# Reshaping a minibinder against toxin RelE3

The target, toxin RelE3 from Methanomicrobia: MYSILYSPGARRDLQKLPIDVAKRIVTAIREIQDDPKAHAKKLKGSPKSPLYSLRIGEYRVIMSIDGDKLIIFVIEVGHRSVIYRKS

The starting design, a 90-residue minibinder: MTLKEFAKRILTELKEVMAGDEGIDPEVAKIFGEVLQNNMLKLVNASGGKKEPSKKEFIKFLKKFKNIFSDSKKLVKASEEAIKEVEKFQ

In silico complex, binder last:
Amino acid sequence: MYSILYSPGARRDLQKLPIDVAKRIVTAIREIQDDPKAHAKKLKGSPKSPLYSLRIGEYRVIMSIDGDKLIIFVIEVGHRSVIYRKS
Amino acid sequence: MTLKEFAKRILTELKEVMAGDEGIDPEVAKIFGEVLQNNMLKLVNASGGKKEPSKKEFIKFLKKFKNIFSDSKKLVKASEEAIKEVEKFQ
């Protein structure tokens, strides 16, 4: 069973959300805890430490998944529309 | 005591109940406590400081919170008690 850790940035991201949205996101991450790579999509362009994305409604969670140590590290949580901010 | 001050007391009580719930990871309980605080403060300051929220709006929030955390008997009980306290608040 994977352990779930939250980065300081992810914690701040969640704190900004409505309580129902925040609970839905945390619950969804816990629901994939048994086999996170089966449910999250691997992101392109992260060769050293692959990143994964989990979509929950209008939100996206970015995490790293370490299959050897069995750790899900939640890096950030964002609304899908944020990805279009001056990138 | 103002409704805003009363709401902060209720918030503190709910955060303590979350922190003591063995069904909630301590890190997760801390996250939810901060989310709860931000949500309640926005509710209390809903008009950008022009007017205070009504007791009805606060009770509505607490009922929503209770439903969201219906999987925690401790939080359901604490939420029901908070609703009763708000109903008595003048």
């Amino acid at each position: 069973m994977y352990s779930i850790l939250y980065s300081p940035g992810a914690r701040r991201d969640l704190q900004k959300l409505p309580i129902d949205v925040a609970k839905r996101i945390v619950t969804a991450i816990r629901e994939i805890q048994d086999d996170p790579k089966a449910h999250a999509k691997k992101l392109k362009g992260s060769p050293k430490s692959p990143l994964y994305s989990l979509r929950i409604g209008e939100y996206r969670v970015i995490m790293s998944i370490d299959g050897d140590k069995l750790i899900i590290f939640v890096i950030e949580v964002g609304h899908r529309s944020v990805i279009y901010r001056k990138s | 005591m103002t409704l805003k001050e009363f709401a902060k007391r209720i918030l503190t009580e709910l955060k303590e109940v979350m922190a003591g719930d063995e069904g909630i990871d301590p890190e997760v309980a801390k996250i939810f406590g901060e989310v709860l605080q931000n949500n309640m403060l926005k509710l209390v300051n809903a008009s950008g400081g022009k007017k205070e929220p009504s007791k009805k709006e606060f009770i509505k929030f607490l009922k929503k919170f209770k439903n969201i955390f219906s999987d925690s008997k401790k939080l359901v009980k604490a939420s029901e008690e908070a609703i009763k306290e708000v109903e008595k608040f003048q």

The site is mostly helical. The target offers the hydrophobic side chains of Leu14, Ile19, Ala22 and Val26 among charged Arg11, Asp20, Lys23 and Arg30, with Tyr6 on a strand and Leu17 and Pro18 in a loop. The binder meets it mainly through helices 2 and 3. Every structure and outcome here is a computed prediction, not a laboratory measurement.

Each mutant carries substitutions in the binder and is compared with the running best, initially the starting design.

## 1. p.Val28Phe

Problem: What is p.Val28Phe likely to do to binding?

Solution: Likely diminish it greatly. Val28, on binder helix 2, rests against target Val26, whereas the mutant cannot be placed reliably. The phenyl ring is probably too bulky here.

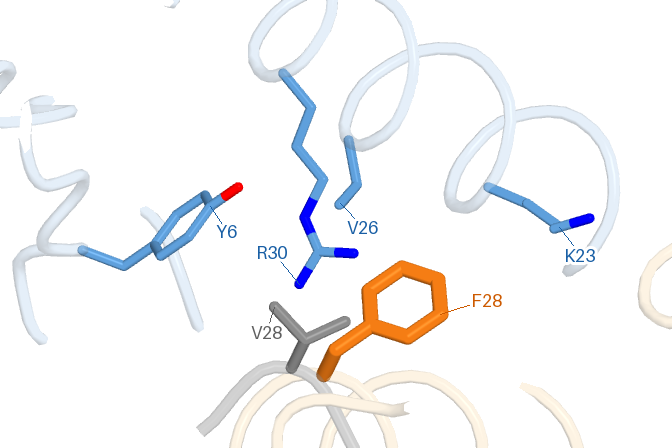
p.Val28Phe overlaid on the earlier pose near target Val26 and Arg30, with the old side chain gray, the new orange and target residues blue. Only one of the repeated predictions is pictured each time, with dashes for its possible hydrogen bonds; the description keeps to bonds found in a majority of the models.

## 2. p.Phe32Ile and p.Asn39Thr

Problem: Up, down or flat: where do p.Phe32Ile and p.Asn39Thr send predicted binding?

Solution: Down. On helix 2, Ile32 keeps phenylalanine's contacts with target Lys23 and Val26 and adds Ile19 and Ala22. Thr39, however, gives up asparagine's hydrogen bonds to the target backbone at Leu17 and Ile19. Threonine may be too short, though the effects cannot be separated.

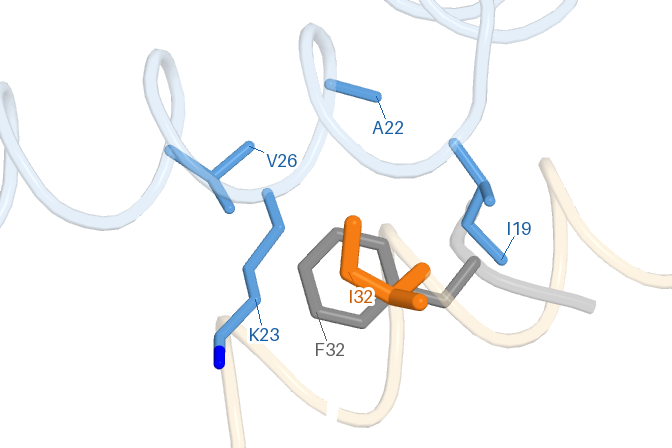
p.Phe32Ile with target Ile19, Ala22, Lys23 and Val26.

## 3. p.Ile31Met and p.Glu34Lys

Problem: Better, worse or tie: which describes p.Ile31Met with p.Glu34Lys?

Solution: Worse, by prediction. Both helix 2 positions keep their target partners: Tyr6, Arg11 and Leu14 for residue 31, Gln15 for residue 34. Binder Glu27 loses hold of target Tyr6. Methionine's flexibility or lysine's positive charge near target Arg11 could be responsible.

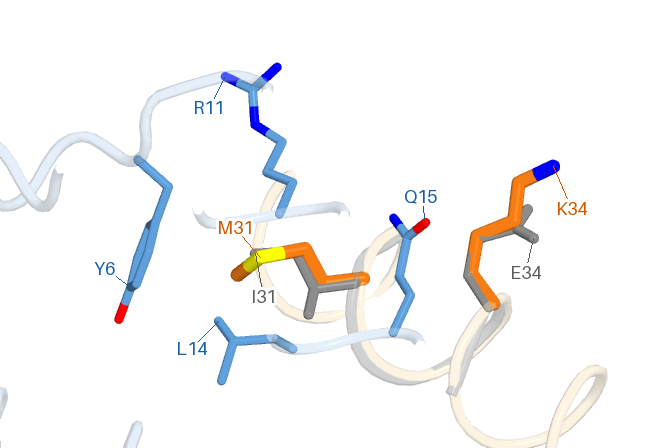
p.Ile31Met and p.Glu34Lys with target Tyr6, Arg11, Leu14 and Gln15.

## 4. p.Leu36Phe and p.Phe61Leu

Problem: Is p.Leu36Phe with p.Phe61Leu a good or bad idea for binding?

Solution: Bad; predicted binding drops. Leu36 on helix 2 and Phe61 on helix 3 only graze target Ile19, yet the mutant has no dependable pose. The swap may disturb the binder's own packing.

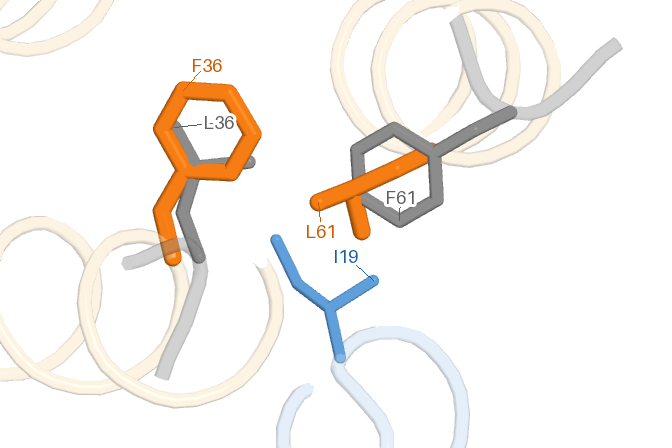
p.Leu36Phe and p.Phe61Leu with target Ile19.

## 5. p.Glu27Ile and p.Val35Phe

Problem: Is binding preserved, improved or reduced following p.Glu27Ile and p.Val35Phe?

Solution: Sharply reduced, in the prediction. On helix 2, Glu27 forms a salt bridge with target Arg11 and a hydrogen bond to the Tyr6 backbone, while Val35 nestles against target Ile19 and Ala22. The mutant's placement is uncertain, perhaps through lost charge, crowding or both.

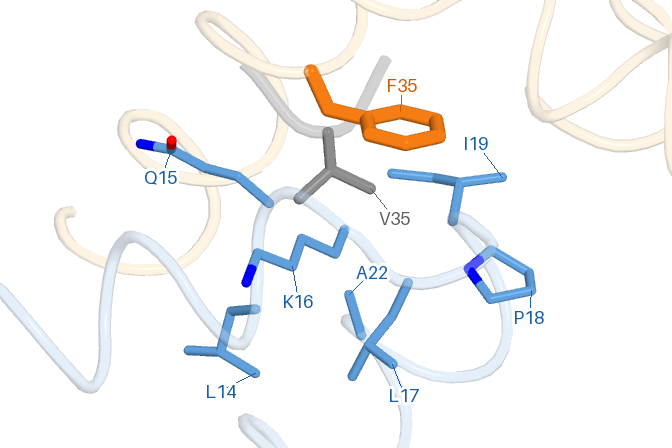
p.Val35Phe overlaid on the earlier pose near target Leu14, Ile19 and Ala22.

## 6. p.Phe32Asp

Problem: What is the likely effect of p.Phe32Asp?

Solution: Much weaker predicted binding. The binder's Phe32 covers target Val26 and Lys23, and with aspartate no convincing complex emerges. Despite lysine's positive tip, this patch appears to want a nonpolar partner.

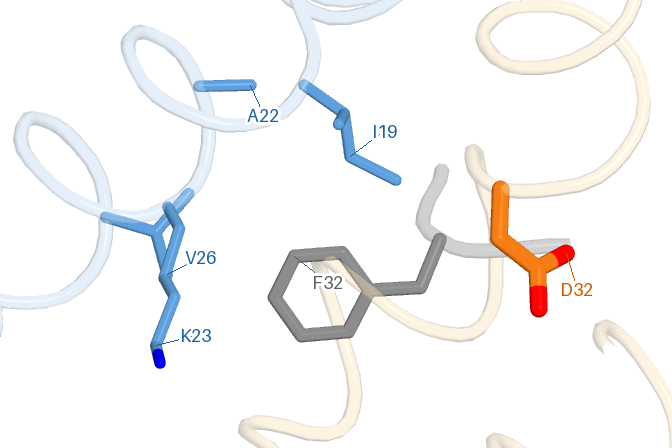
p.Phe32Asp with target Ile19, Ala22, Lys23 and Val26.

## 7. p.Glu27Trp

Problem: Does p.Glu27Trp move computed binding up or down, or leave it flat?

Solution: Far down. Tryptophan cannot replace glutamate's salt bridge to target Arg11, and the binder finds no settled position. Lost charge and added bulk may both contribute.

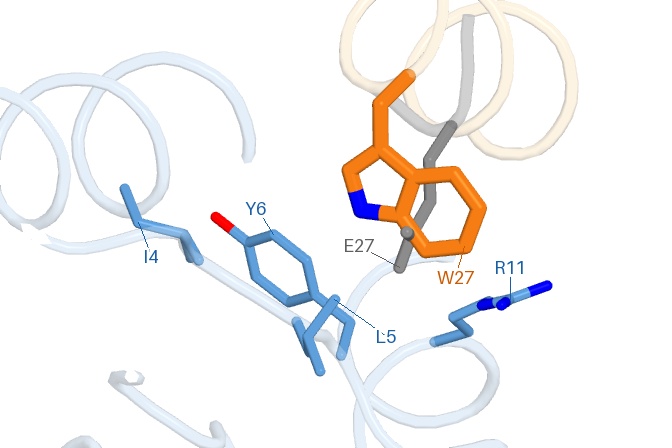
p.Glu27Trp with target Ile4, Leu5, Tyr6 and Arg11.

## 8. p.Ile68Val

Problem: Would you tag p.Ile68Val as better, worse or a tie?

Solution: Better in predicted binding, so it becomes the running best. Like isoleucine, Val68 on helix 3 touches target Ile19, Asp20 and Lys23, and its backbone hydrogen-bonds to that lysine. The smaller branched side chain may fit more easily, but the unchanged contacts do not explain the gain.

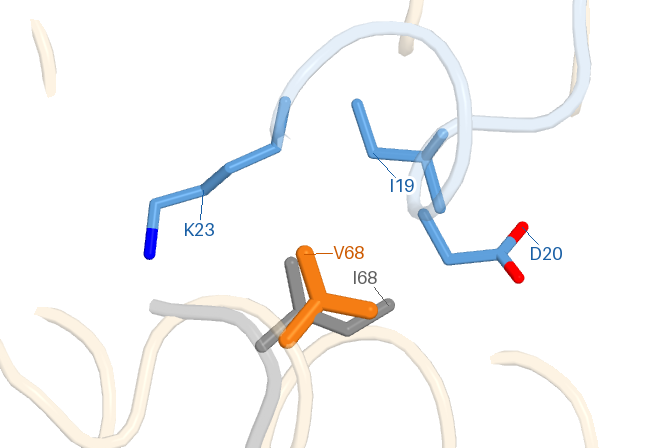
p.Ile68Val with target Ile19, Asp20 and Lys23.

## 9. p.Asp25Tyr and p.Glu27Asn

Problem: How about p.Asp25Tyr with p.Glu27Asn: good idea or bad?

Solution: Bad; expected affinity falls steeply. Binder loop residue 25, previously without a stable partner, merely brushes target Arg30 as tyrosine. Asn27 trades the salt bridge with target Arg11 for a hydrogen bond to the target's Ile4 backbone. Removing acids probably suits this arginine-bearing surface poorly.

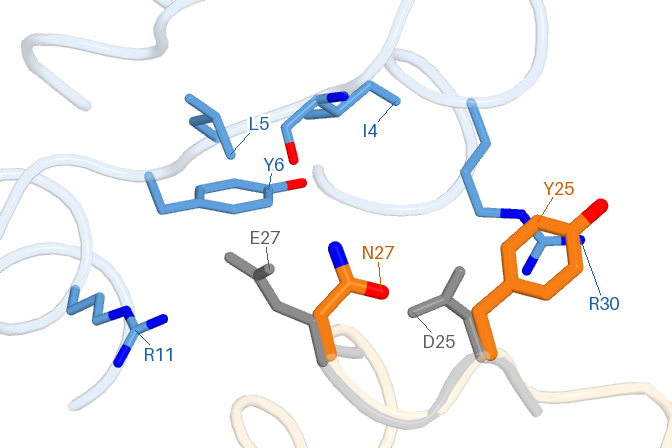
p.Glu27Asn and p.Asp25Tyr with target Ile4, Tyr6, Arg11 and Arg30.

## 10. p.Val68Thr and p.Phe69Tyr

Problem: Do p.Val68Thr and p.Phe69Tyr preserve, improve or reduce binding?

Solution: Predicted binding is roughly preserved, and the running best stays. Both helix 3 positions gain a hydroxyl, keep target Lys23 and let go of target Ile19. Binder Phe61 and Lys64 now reach that isoleucine, possibly compensating.

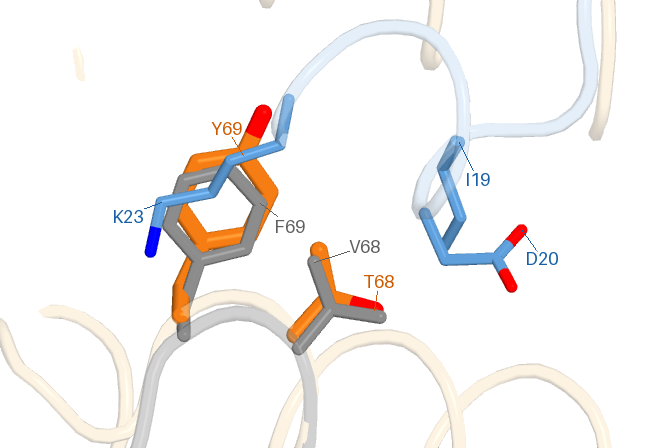
p.Val68Thr and p.Phe69Tyr with target Ile19, Asp20 and Lys23.

## 11. p.Glu27Phe and p.Phe69Asp

Problem: What are p.Glu27Phe and p.Phe69Asp likely to do to binding?

Solution: Likely weaken it severely. The binder loses both the acid facing target Arg11 and the ring lying on target Ile19 and Lys23, and no trustworthy pose remains. Either mismatch could be the cause.

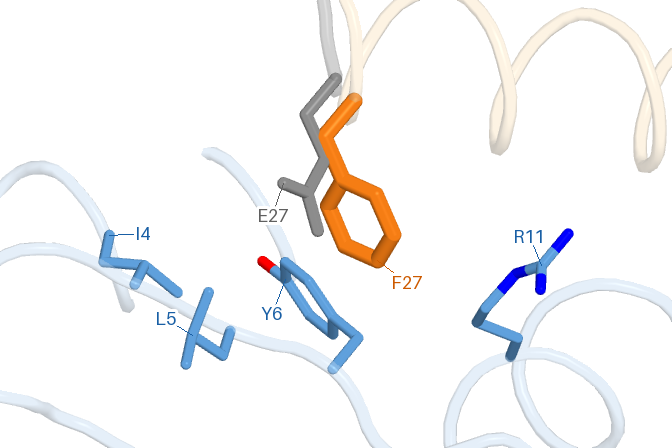
p.Glu27Phe with target Ile4, Leu5, Tyr6 and Arg11.

## 12. p.Glu27Val and p.Asn38Thr

Problem: With p.Glu27Val and p.Asn38Thr, is modelled binding up, down or flat?

Solution: Down. Val27 leans on target Tyr6 instead of pairing with Arg11. Further along helix 2, Thr38 still hydrogen-bonds to target Gln15, but no longer to its backbone as asparagine does. The missing salt bridge is a plausible cause, though not isolated here.

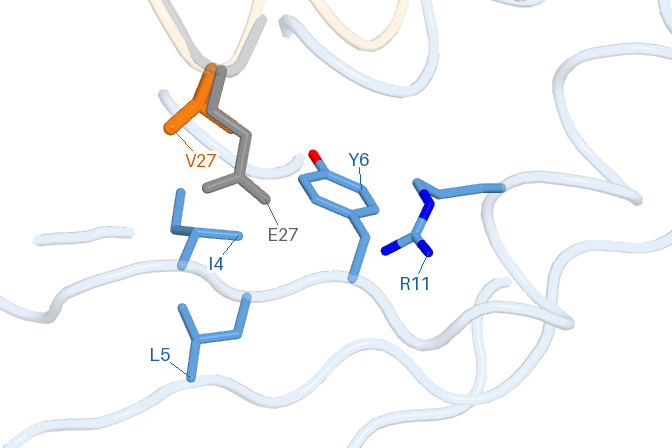
p.Glu27Val with target Ile4, Leu5, Tyr6 and Arg11.

## 13. p.Asp25Glu

Problem: Is p.Asp25Glu better, worse or a tie?

Solution: A predicted tie, and it is not carried forward. Neither acid holds a lasting target contact from this binder loop, so extra length with the same charge seems to matter little.

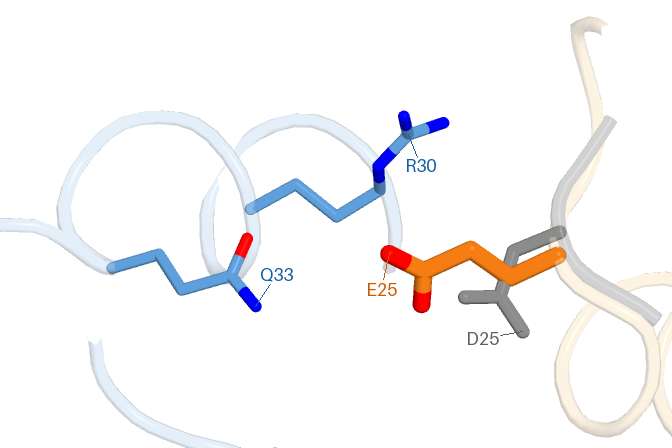
p.Asp25Glu with target Arg30 and Gln33.

## 14. p.Val28Asp and p.Ser79Ala

Problem: Good idea or bad: p.Val28Asp with p.Ser79Ala?

Solution: Good; predicted affinity rises, and both substitutions join the running best. Asp28 keeps valine's contact with target Val26 and adds a salt bridge to target Arg30, which binder Asp25 now also meets. Residue 79, on helix 4, has no stable target contact before or after. Charge pairing is the likelier explanation, although alanine may steady its helix.

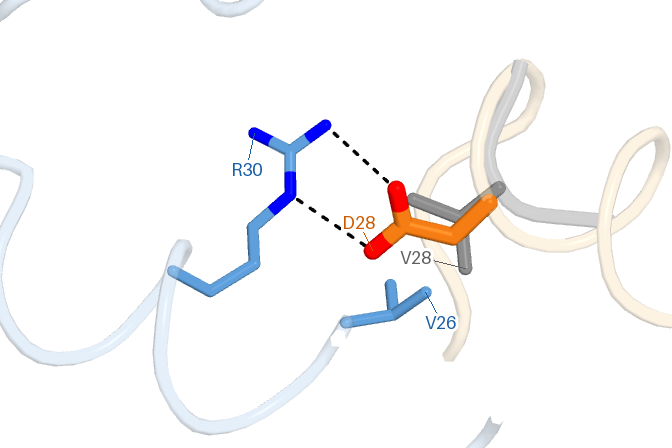
p.Val28Asp with target Val26 and Arg30.

## 15. p.Asp28Val and p.Val44Ile

Problem: After p.Asp28Val and p.Val44Ile, is binding preserved, improved or reduced?

Solution: Greatly reduced, as computed. Val28 still touches target Val26, but binder positions 28 and 25 both lose their salt bridges to target Arg30. Residue 44, on helix 2, stays off the interface. This again suggests that the charge pairing matters, though Ile44 could have its own cost.

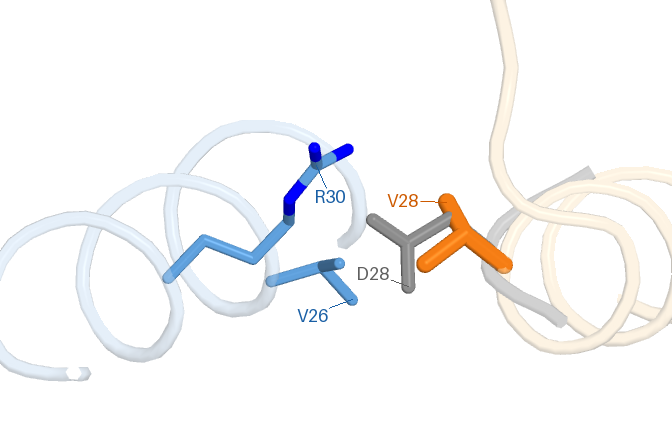
p.Asp28Val with target Val26 and Arg30.

## 16. p.Asp28Met and p.Val35Met

Problem: What should we expect of p.Asp28Met with p.Val35Met?

Solution: A large loss of predicted binding. Met28 cannot form aspartate's salt bridge with target Arg30, and Met35 may overfill valine's place against target Leu14, Ile19 and Ala22. With the mutant's pose unresolved, both reasons remain inferences.

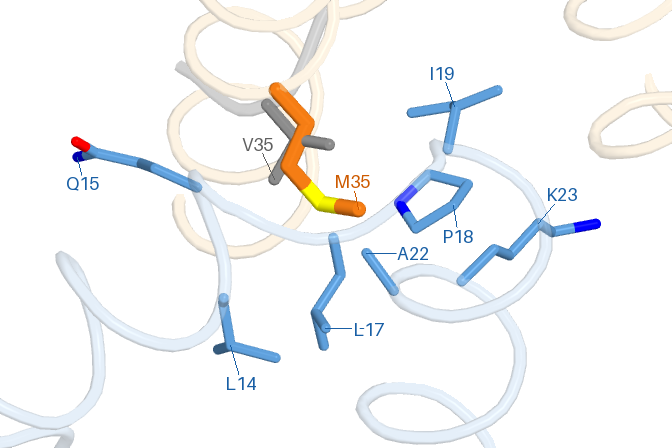
p.Val35Met overlaid on the earlier pose near target Leu14, Ile19 and Ala22.

## What RelE3 wants from a binder

The overall best design: MTLKEFAKRILTELKEVMAGDEGIDPEDAKIFGEVLQNNMLKLVNASGGKKEPSKKEFIKFLKKFKNVFSDSKKLVKAAEEAIKEVEKFQ

It carries p.Val28Asp, p.Ile68Val and p.Ser79Ala, has a confidently modelled interface, and is predicted to bind far better than the start.

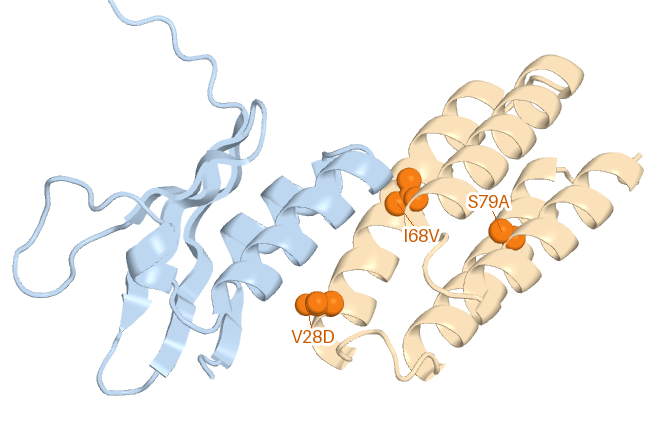
The final complex, with the target pale blue, the binder pale orange and side chains that differ from the start as orange spheres.

The predictions favor a closely fitted nonpolar centre: binder Ile31 on target Tyr6 and Leu14, Phe32 on target Lys23 and Val26, and compact Val35 on target Leu14, Ile19 and Ala22. On helix 3 they prefer valine to isoleucine at 68 and tolerate threonine at 68 together with tyrosine at 69.

Around that centre they favor complementary charges. Binder Asp25 and Asp28 pair with target Arg30, Glu34 with target Arg11, Asp71 with target Lys23, and Lys64 with target Asp20. Binder Asn38 and Asn39 supply amides that hydrogen-bond to the target backbone. Binder Glu27 also seems worth keeping: it is not among the final contacts, but every mutant replacing it fares worse.

The clearest things to avoid, by prediction, are large aromatic rings at binder positions 27 and 28 and aspartate at 32. Paired substitutions add more tentative warnings against enlarging Val35, shortening Asn39, swapping Leu36 and Phe61, or removing the acids that face the target's arginines.